Design review of a minibinder against an SRPBCC domain-containing protein

Target, an SRPBCC domain-containing protein from Gammaproteobacteria: MEFFAEIQNVDLDADGLKHLLKIENLASLCDSISTVVSHGEDGGVMFCIWGEFEVRRDEIRYGVRFSLPNCPNALAWTVTFDEASKSAVIHCTIDRKEHDEDFVASIREFVDGWSEGILKASRNNT

Starting binder, 76 residues: SEEEAERIVERSIKLNRLMFGPGDSVESAANRLLYAYKRHGSPDLSEEKKRLFRLRARVLRRFAKENGLKLDYDNQ

Backbone model:
Amino acid sequence: MEFFAEIQNVDLDADGLKHLLKIENLASLCDSISTVVSHGEDGGVMFCIWGEFEVRRDEIRYGVRFSLPNCPNALAWTVTFDEASKSAVIHCTIDRKEHDEDFVASIREFVDGWSEGILKASRNNT
Amino acid sequence: SEEEAERIVERSIKLNRLMFGPGDSVESAANRLLYAYKRHGSPDLSEEKKRLFRLRARVLRRFAKENGLKLDYDNQ
Repeated sequence: MEFFAEIQNVDLDADGLKHLLKIENLASLCDSISTVVSHGEDGGVMFCIWGEFEVRRDEIRYGVRFSLPNCPNALAWTVTFDEASKSAVIHCTIDRKEHDEDFVASIREFVDGWSEGILKASRNNT
Repeated sequence: SEEEAERIVERSIKLNRLMFGPGDSVESAANRLLYAYKRHGSPDLSEEKKRLFRLRARVLRRFAKENGLKLDYDNQ
């Protein structure tokens, strides 16, 4: 399954996203992430709406990729900057075909929480 | 409120179970969630968040008792 969100008119570029999107900031960047239990540069542990998971951070060409290495459903998401549209794009993927409505809604909530968090943080500091 | 905490805990057990896949049990999901709530009641969090996680832990213990679930981390 794949989920997308686009955040128009962000006051950040790709480098700004890389500086903002650190594991230590996850709880402030997404309402569905309650606590960052531990963190380093490349990984940490977070508590979110699905429970407690290890999280990995990788820088990519135009942003950041987060993944849950111990998640059986291989939840992962990217936040990237698109220069042409001056927008941030969130792309979330999960290796699950089941159509439980509340489970699907929880992933949408997660993506929407990221959209709100990034927009708020982009306006907070220039 | 305790009623809101009940809804959140029940949903969280379901979502935790589904995230771990079709072979996962309600009991296993409840145990993982209780462990997380107790860890996050530590002094590293705001008093508001600590109260929230302690409330959710209490609600989860009641859910487990009402449903005959065995909790590995239930002390006190």

The target site had a hydrophobic middle (Phe47, Trp50, Phe53, Phe103), an acidic patch (Asp100, Asp102, Glu109) and a strand bearing Ser34, Thr35 and Val37. The binder's first helix met the acidic patch and the surface around Trp50 and Phe103, while its second and third helices and the loop between them covered Phe47 and the strand. All structures, and all verdicts on whether binding improved, declined or held, were computed rather than measured. Each variant made replacements in the best design so far.

Variant 1. Changing binder Leu33 to Ile and Leu45 to Ile gave a predicted gain, and both were carried forward. Leu33 in the second helix had rested on target Phe47, and loop residue Leu45 on target Thr35, whereas the isoleucines only grazed the target. Elsewhere, binder Leu15, Phe20 and His40 gained contacts with target Trp50, Pro72 and Thr35, respectively. The benefit may have come from this resettling, though neither replacement was tested alone.

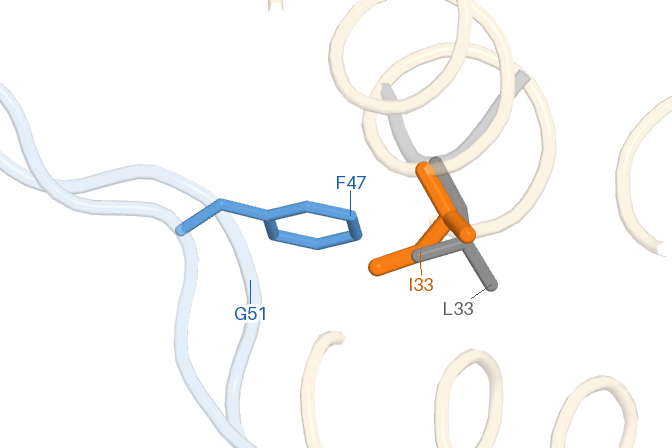
Binder Leu33 (gray) to Ile (orange), with target Phe47 and Gly51 in blue. Only one of the repeated predictions is pictured each time, with dashes for its possible hydrogen bonds; some don't hold up in repeat predictions, and the text doesn't count them.

Variant 2. With Asn16 changed to Gln, the binder ranked far worse. This first-helix asparagine had hydrogen-bonded to the backbone of target Trp50. Glutamine lay against Trp50 and Gly51 without that bond, and binder Leu15 and Phe20 lost their new contacts. The extra methylene probably pushed the amide past its partner.

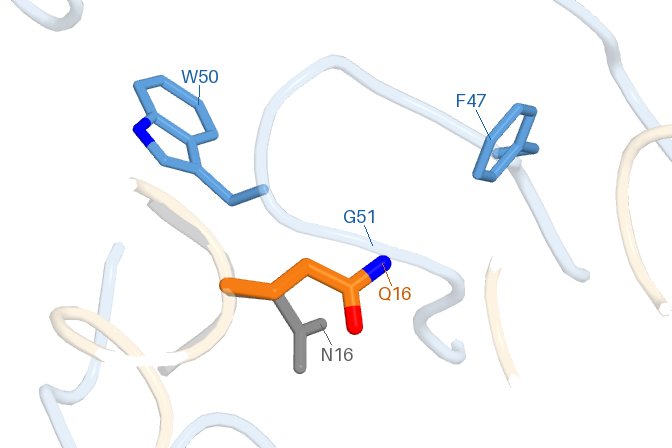
Binder Asn16 to Gln, with target Phe47, Trp50 and Gly51.

Variant 3. Ser12 to Arg was expected to make a stronger binder and was kept. Serine, in the first helix, had only brushed target Ile49, while arginine formed a hydrogen bond to target Ser34. Its length plausibly bridged a gap that a small side chain could not.

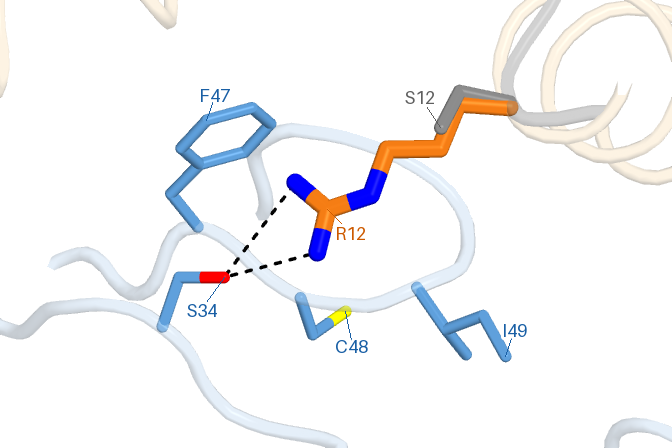
Binder Ser12 to Arg, near target Ser34 and Ile49.

Variant 4. Asp24 to Thr with His40 to Asn brought a predicted loss. Binder loop position 24 had no lasting target contact in either form. In the second helix, Asn40 retained histidine's hydrogen bonds to target Thr35 and Glu52 but no longer touched Val37 or Val45. The loss could not be assigned to either replacement alone.

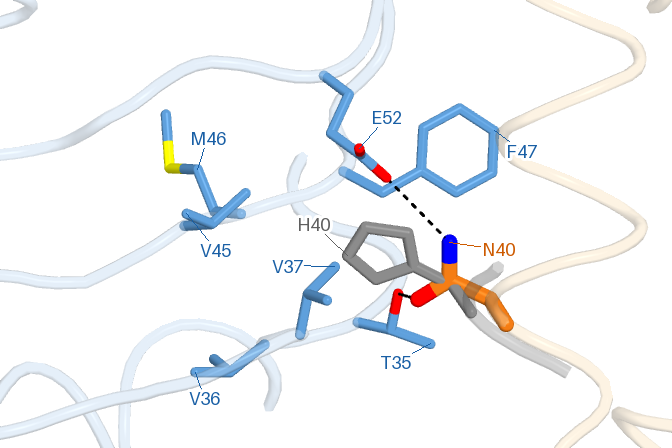
Binder His40 to Asn, with target Thr35, Val37, Val45, Phe47 and Glu52.

Variant 5. A large predicted loss followed Arg11 to Gly and Leu18 to Met, both in the first helix. Glycine gave up the salt bridges to target Asp102 and Glu109, and binder Lys14 lost its bridge to target Asp100. Methionine preserved leucine's contacts with target Arg96, Asp100 and Phe103. That made position 11 the likelier cause, perhaps aggravated by glycine's tendency to destabilize helices.

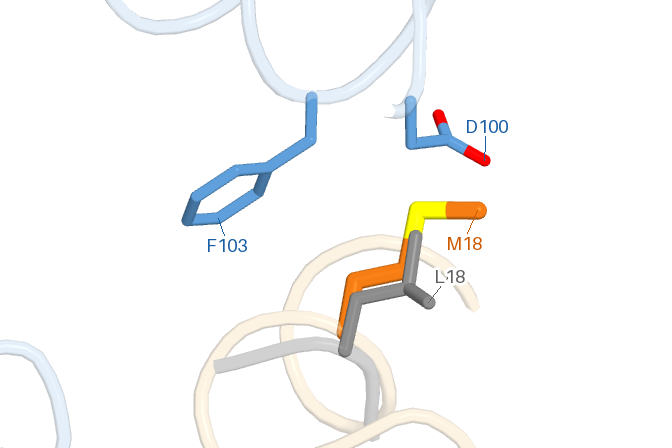
Binder Leu18 to Met, beside target Asp100 and Phe103.

Variant 6. Arg11 to Asn, made alone, ranked worse. The short, neutral side chain reached neither target Asp102 nor Glu109, and the bridge from binder Lys14 to target Asp100 again disappeared. This suggested that the acidic patch needed a long, positively charged partner here.

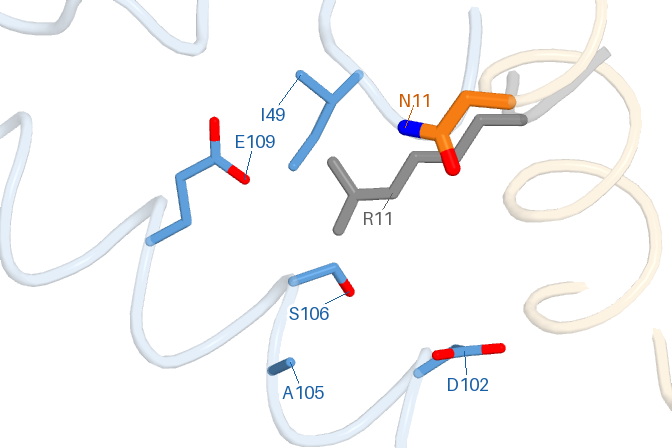
Binder Arg11 to Asn, with target Asp102, Ser106 and Glu109.

Variant 7. The design combining Arg12 to Gly and Lys50 to Arg was expected to be a weaker binder. Gly12 lost the hydrogen bond to target Ser34 and only skimmed Ile49, much as serine had. Position 50, in the binder's third helix, stayed out of steady contact, so removing Arg12 was the more plausible explanation.

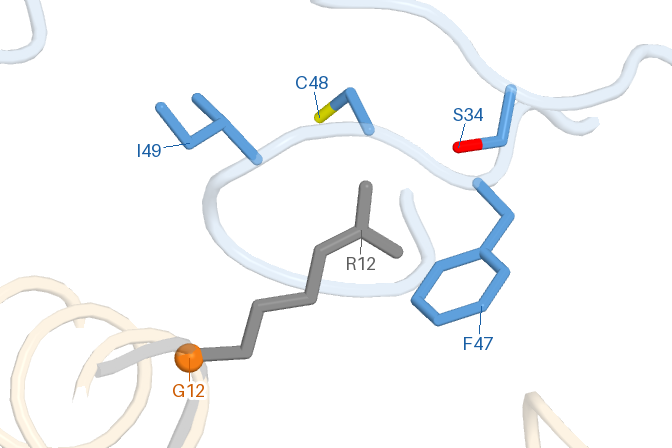
Binder Arg12 to Gly, near target Ser34 and Ile49.

Variant 8. Arg11 to Gly together with His40 to Met ranked far worse. The salt bridges to target Asp102 and Glu109 vanished again. Met40 still lay against target Thr35, Val37 and Phe47, but could not reproduce histidine's hydrogen bonds to Thr35 and Glu52. Losing polar contacts on both helices probably mattered, although their shares were not separated.

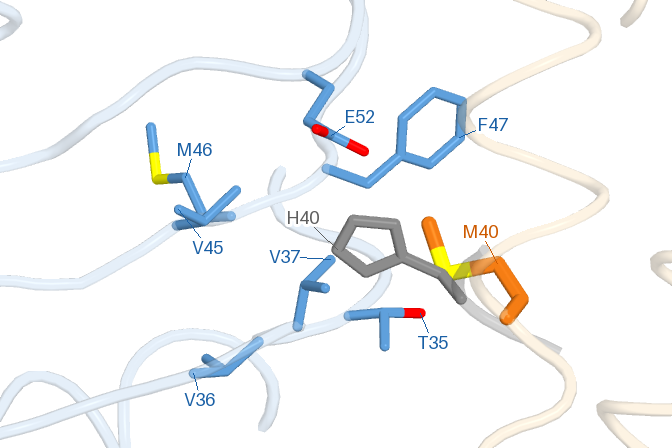
Binder His40 to Met, with target Thr35, Val37, Phe47 and Glu52.

Variant 9. Leu18 to Trp and Lys49 to Glu produced a predicted loss. Tryptophan stayed against target Asp100 and Phe103, but its backbone hydrogen bond moved from target Arg96 to Asn73. In the third helix, Glu49 lacked lysine's bond to the backbone of target Ser34, as expected of a carboxylate that cannot donate one. Binder Arg12 also let go of Ser34. Either the added bulk or the reversed charge could have been responsible.

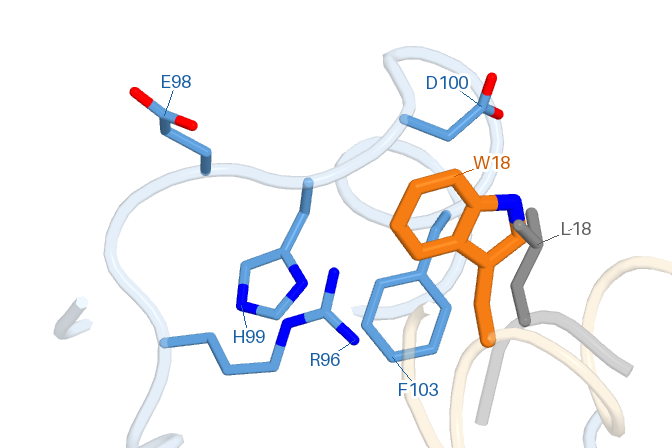
Binder Leu18 to Trp, with target Arg96, Asp100 and Phe103.

Variant 10. Met19 to Val left predicted binding about the same and was not adopted. Like methionine, this first-helix valine contacted target Trp50, Phe53 and Phe103 and bonded through its backbone to Asn73. It lost target Cys71 but picked up Pro72. A smaller hydrophobic residue apparently covered the aromatic cluster adequately.

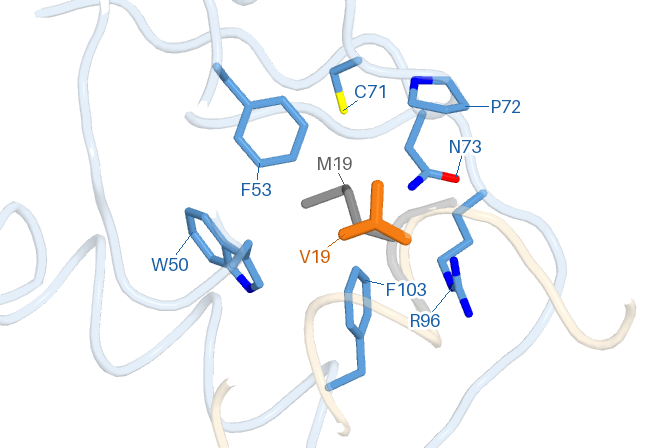
Binder Met19 to Val, among target Trp50, Phe53, Pro72 and Phe103.

Variant 11. Ile33 to Trp was expected to yield a much weaker binder. Where isoleucine had made only glancing contact, tryptophan pressed against target Phe47, Ile49, Trp50 and Gly51. However, binder Arg12 lost its bond to target Ser34, and binder Lys14 its salt bridge to target Asp102. The large ring may have wedged the first helix out of position.

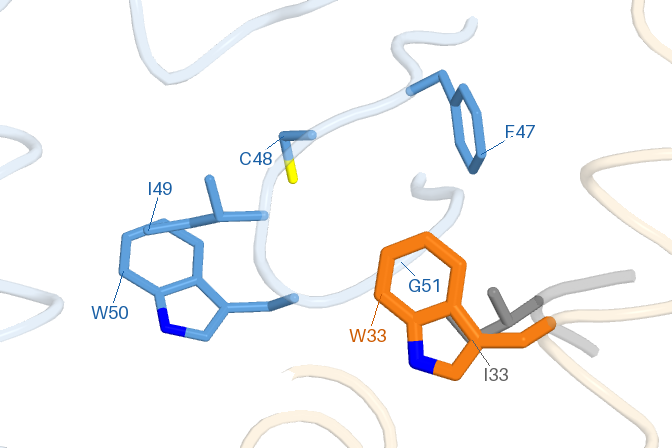
Binder Ile33 to Trp, with target Phe47 through Gly51.

Variant 12. Pro22 to Ala with Pro43 to Leu ranked better, and both entered the best design so far. Neither loop proline had made steady target contact. Ala22 made none either, but Leu43 settled against target Val37. This hydrophobic pairing was a likely source of the gain, though a change in either loop's flexibility could have contributed.

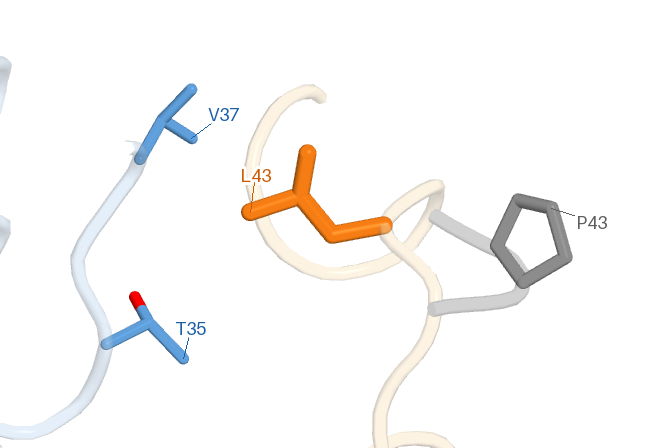
Binder Pro43 to Leu near target Thr35 and Val37, with the old binder laid onto the new pose.

Variant 13. Phe20 to Tyr made no appreciable difference to the ranking, so phenylalanine stayed. At the end of the first helix, the ring still met target Phe53 but no longer Pro72. The added hydroxyl found no hydrogen-bond partner on the target, and the shared aromatic contact seemed sufficient.

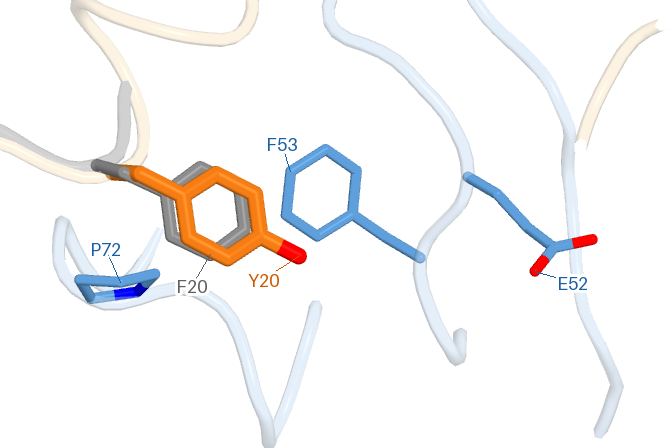
Binder Phe20 to Tyr, with target Glu52, Phe53 and Pro72.

Variant 14. After Asp44 to Pro, predicted binding was essentially unchanged, and aspartate was retained. Neither residue engaged the target from this binder loop position, which probably explained its tolerance.

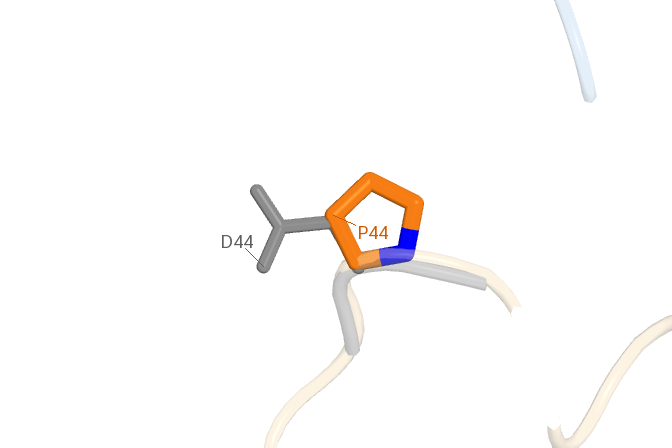
Binder Asp44 to Pro, with no target residue close enough to draw.

Variant 15. Arg56 to Glu ranked about level and was not carried forward. This third-helix position had no stable target contact with either charge. Binder Arg12 exchanged its bond to target Ser34 for one to the backbone of target Cys48, and binder His40 lost its bond to target Glu52. Those particular bonds therefore appeared replaceable.

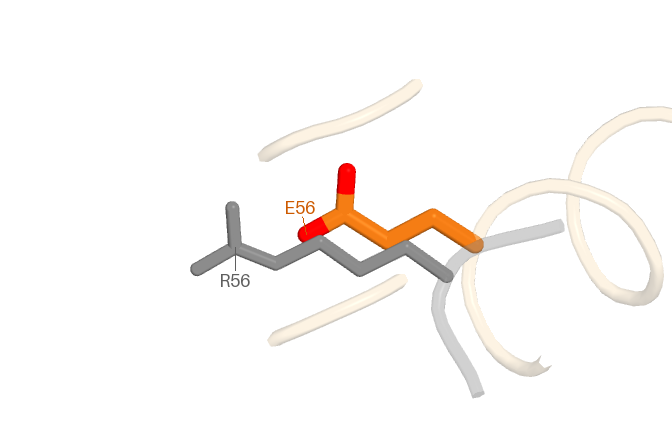
Binder Arg56 to Glu, with no target residue close enough to draw.

Variant 16. Phe20 to Tyr with His40 to Asn was expected to bind about equally well, and neither was kept. Tyr20 again held target Phe53 without Pro72, while Asn40 preserved the hydrogen bonds to target Thr35 and Glu52 and the contact with Phe47. Asparagine was thus tolerated here. The loss in variant 4 may have reflected Asp24 to Thr, or the earlier design, in which binder Leu43 was not yet covering target Val37.

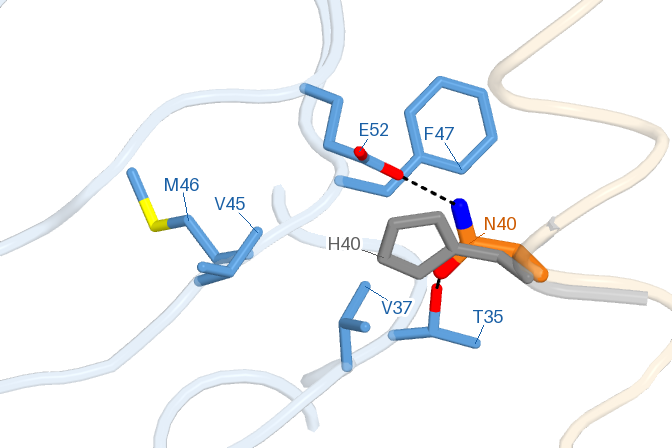
Binder His40 to Asn, with target Thr35, Val37, Phe47 and Glu52.

The best design overall was variant 12, which ranked far better than the start and had a confidently predicted interface. It carried Ser12 to Arg, Pro22 to Ala, Leu33 to Ile, Pro43 to Leu and Leu45 to Ile.

Final binder: SEEEAERIVERRIKLNRLMFGAGDSVESAANRILYAYKRHGSLDISEEKKRLFRLRARVLRRFAKENGLKLDYDNQ

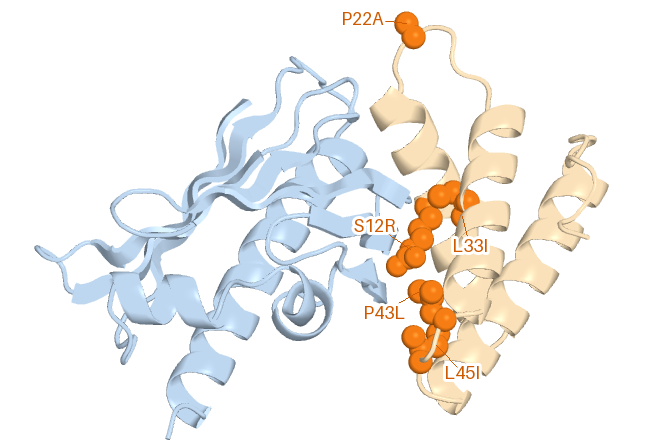
The final complex, with the target pale blue, the binder pale orange and side chains that differ from the start as orange spheres.

The predictions favored a first helix that offered positive charge to the target's acidic patch through Arg11 and Lys14, a long hydrogen-bond donor at position 12, and the short amide of Asn16 for the backbone of target Trp50. Hydrophobic binder residues at 15, 18, 19 and 20 covered target Trp50, Phe53 and Phe103, with valine tolerated at 19 and tyrosine at 20. Binder Ala36 and Tyr37 lay against target Phe47, although these, like Lys14 and Leu15, were never varied.

Beyond the first helix, the favored binder had a modest side chain at 33, a hydrogen-bonding residue at 40, aliphatic residues at 43 and 45 for target Val37 and Thr35, and Lys49 for the backbone of target Ser34. The predictions argued against removing Arg11, lengthening Asn16 or placing a bulky ring at 33. From paired replacements only, they also cautioned against glycine at 12, tryptophan at 18, methionine at 40 and glutamate at 49.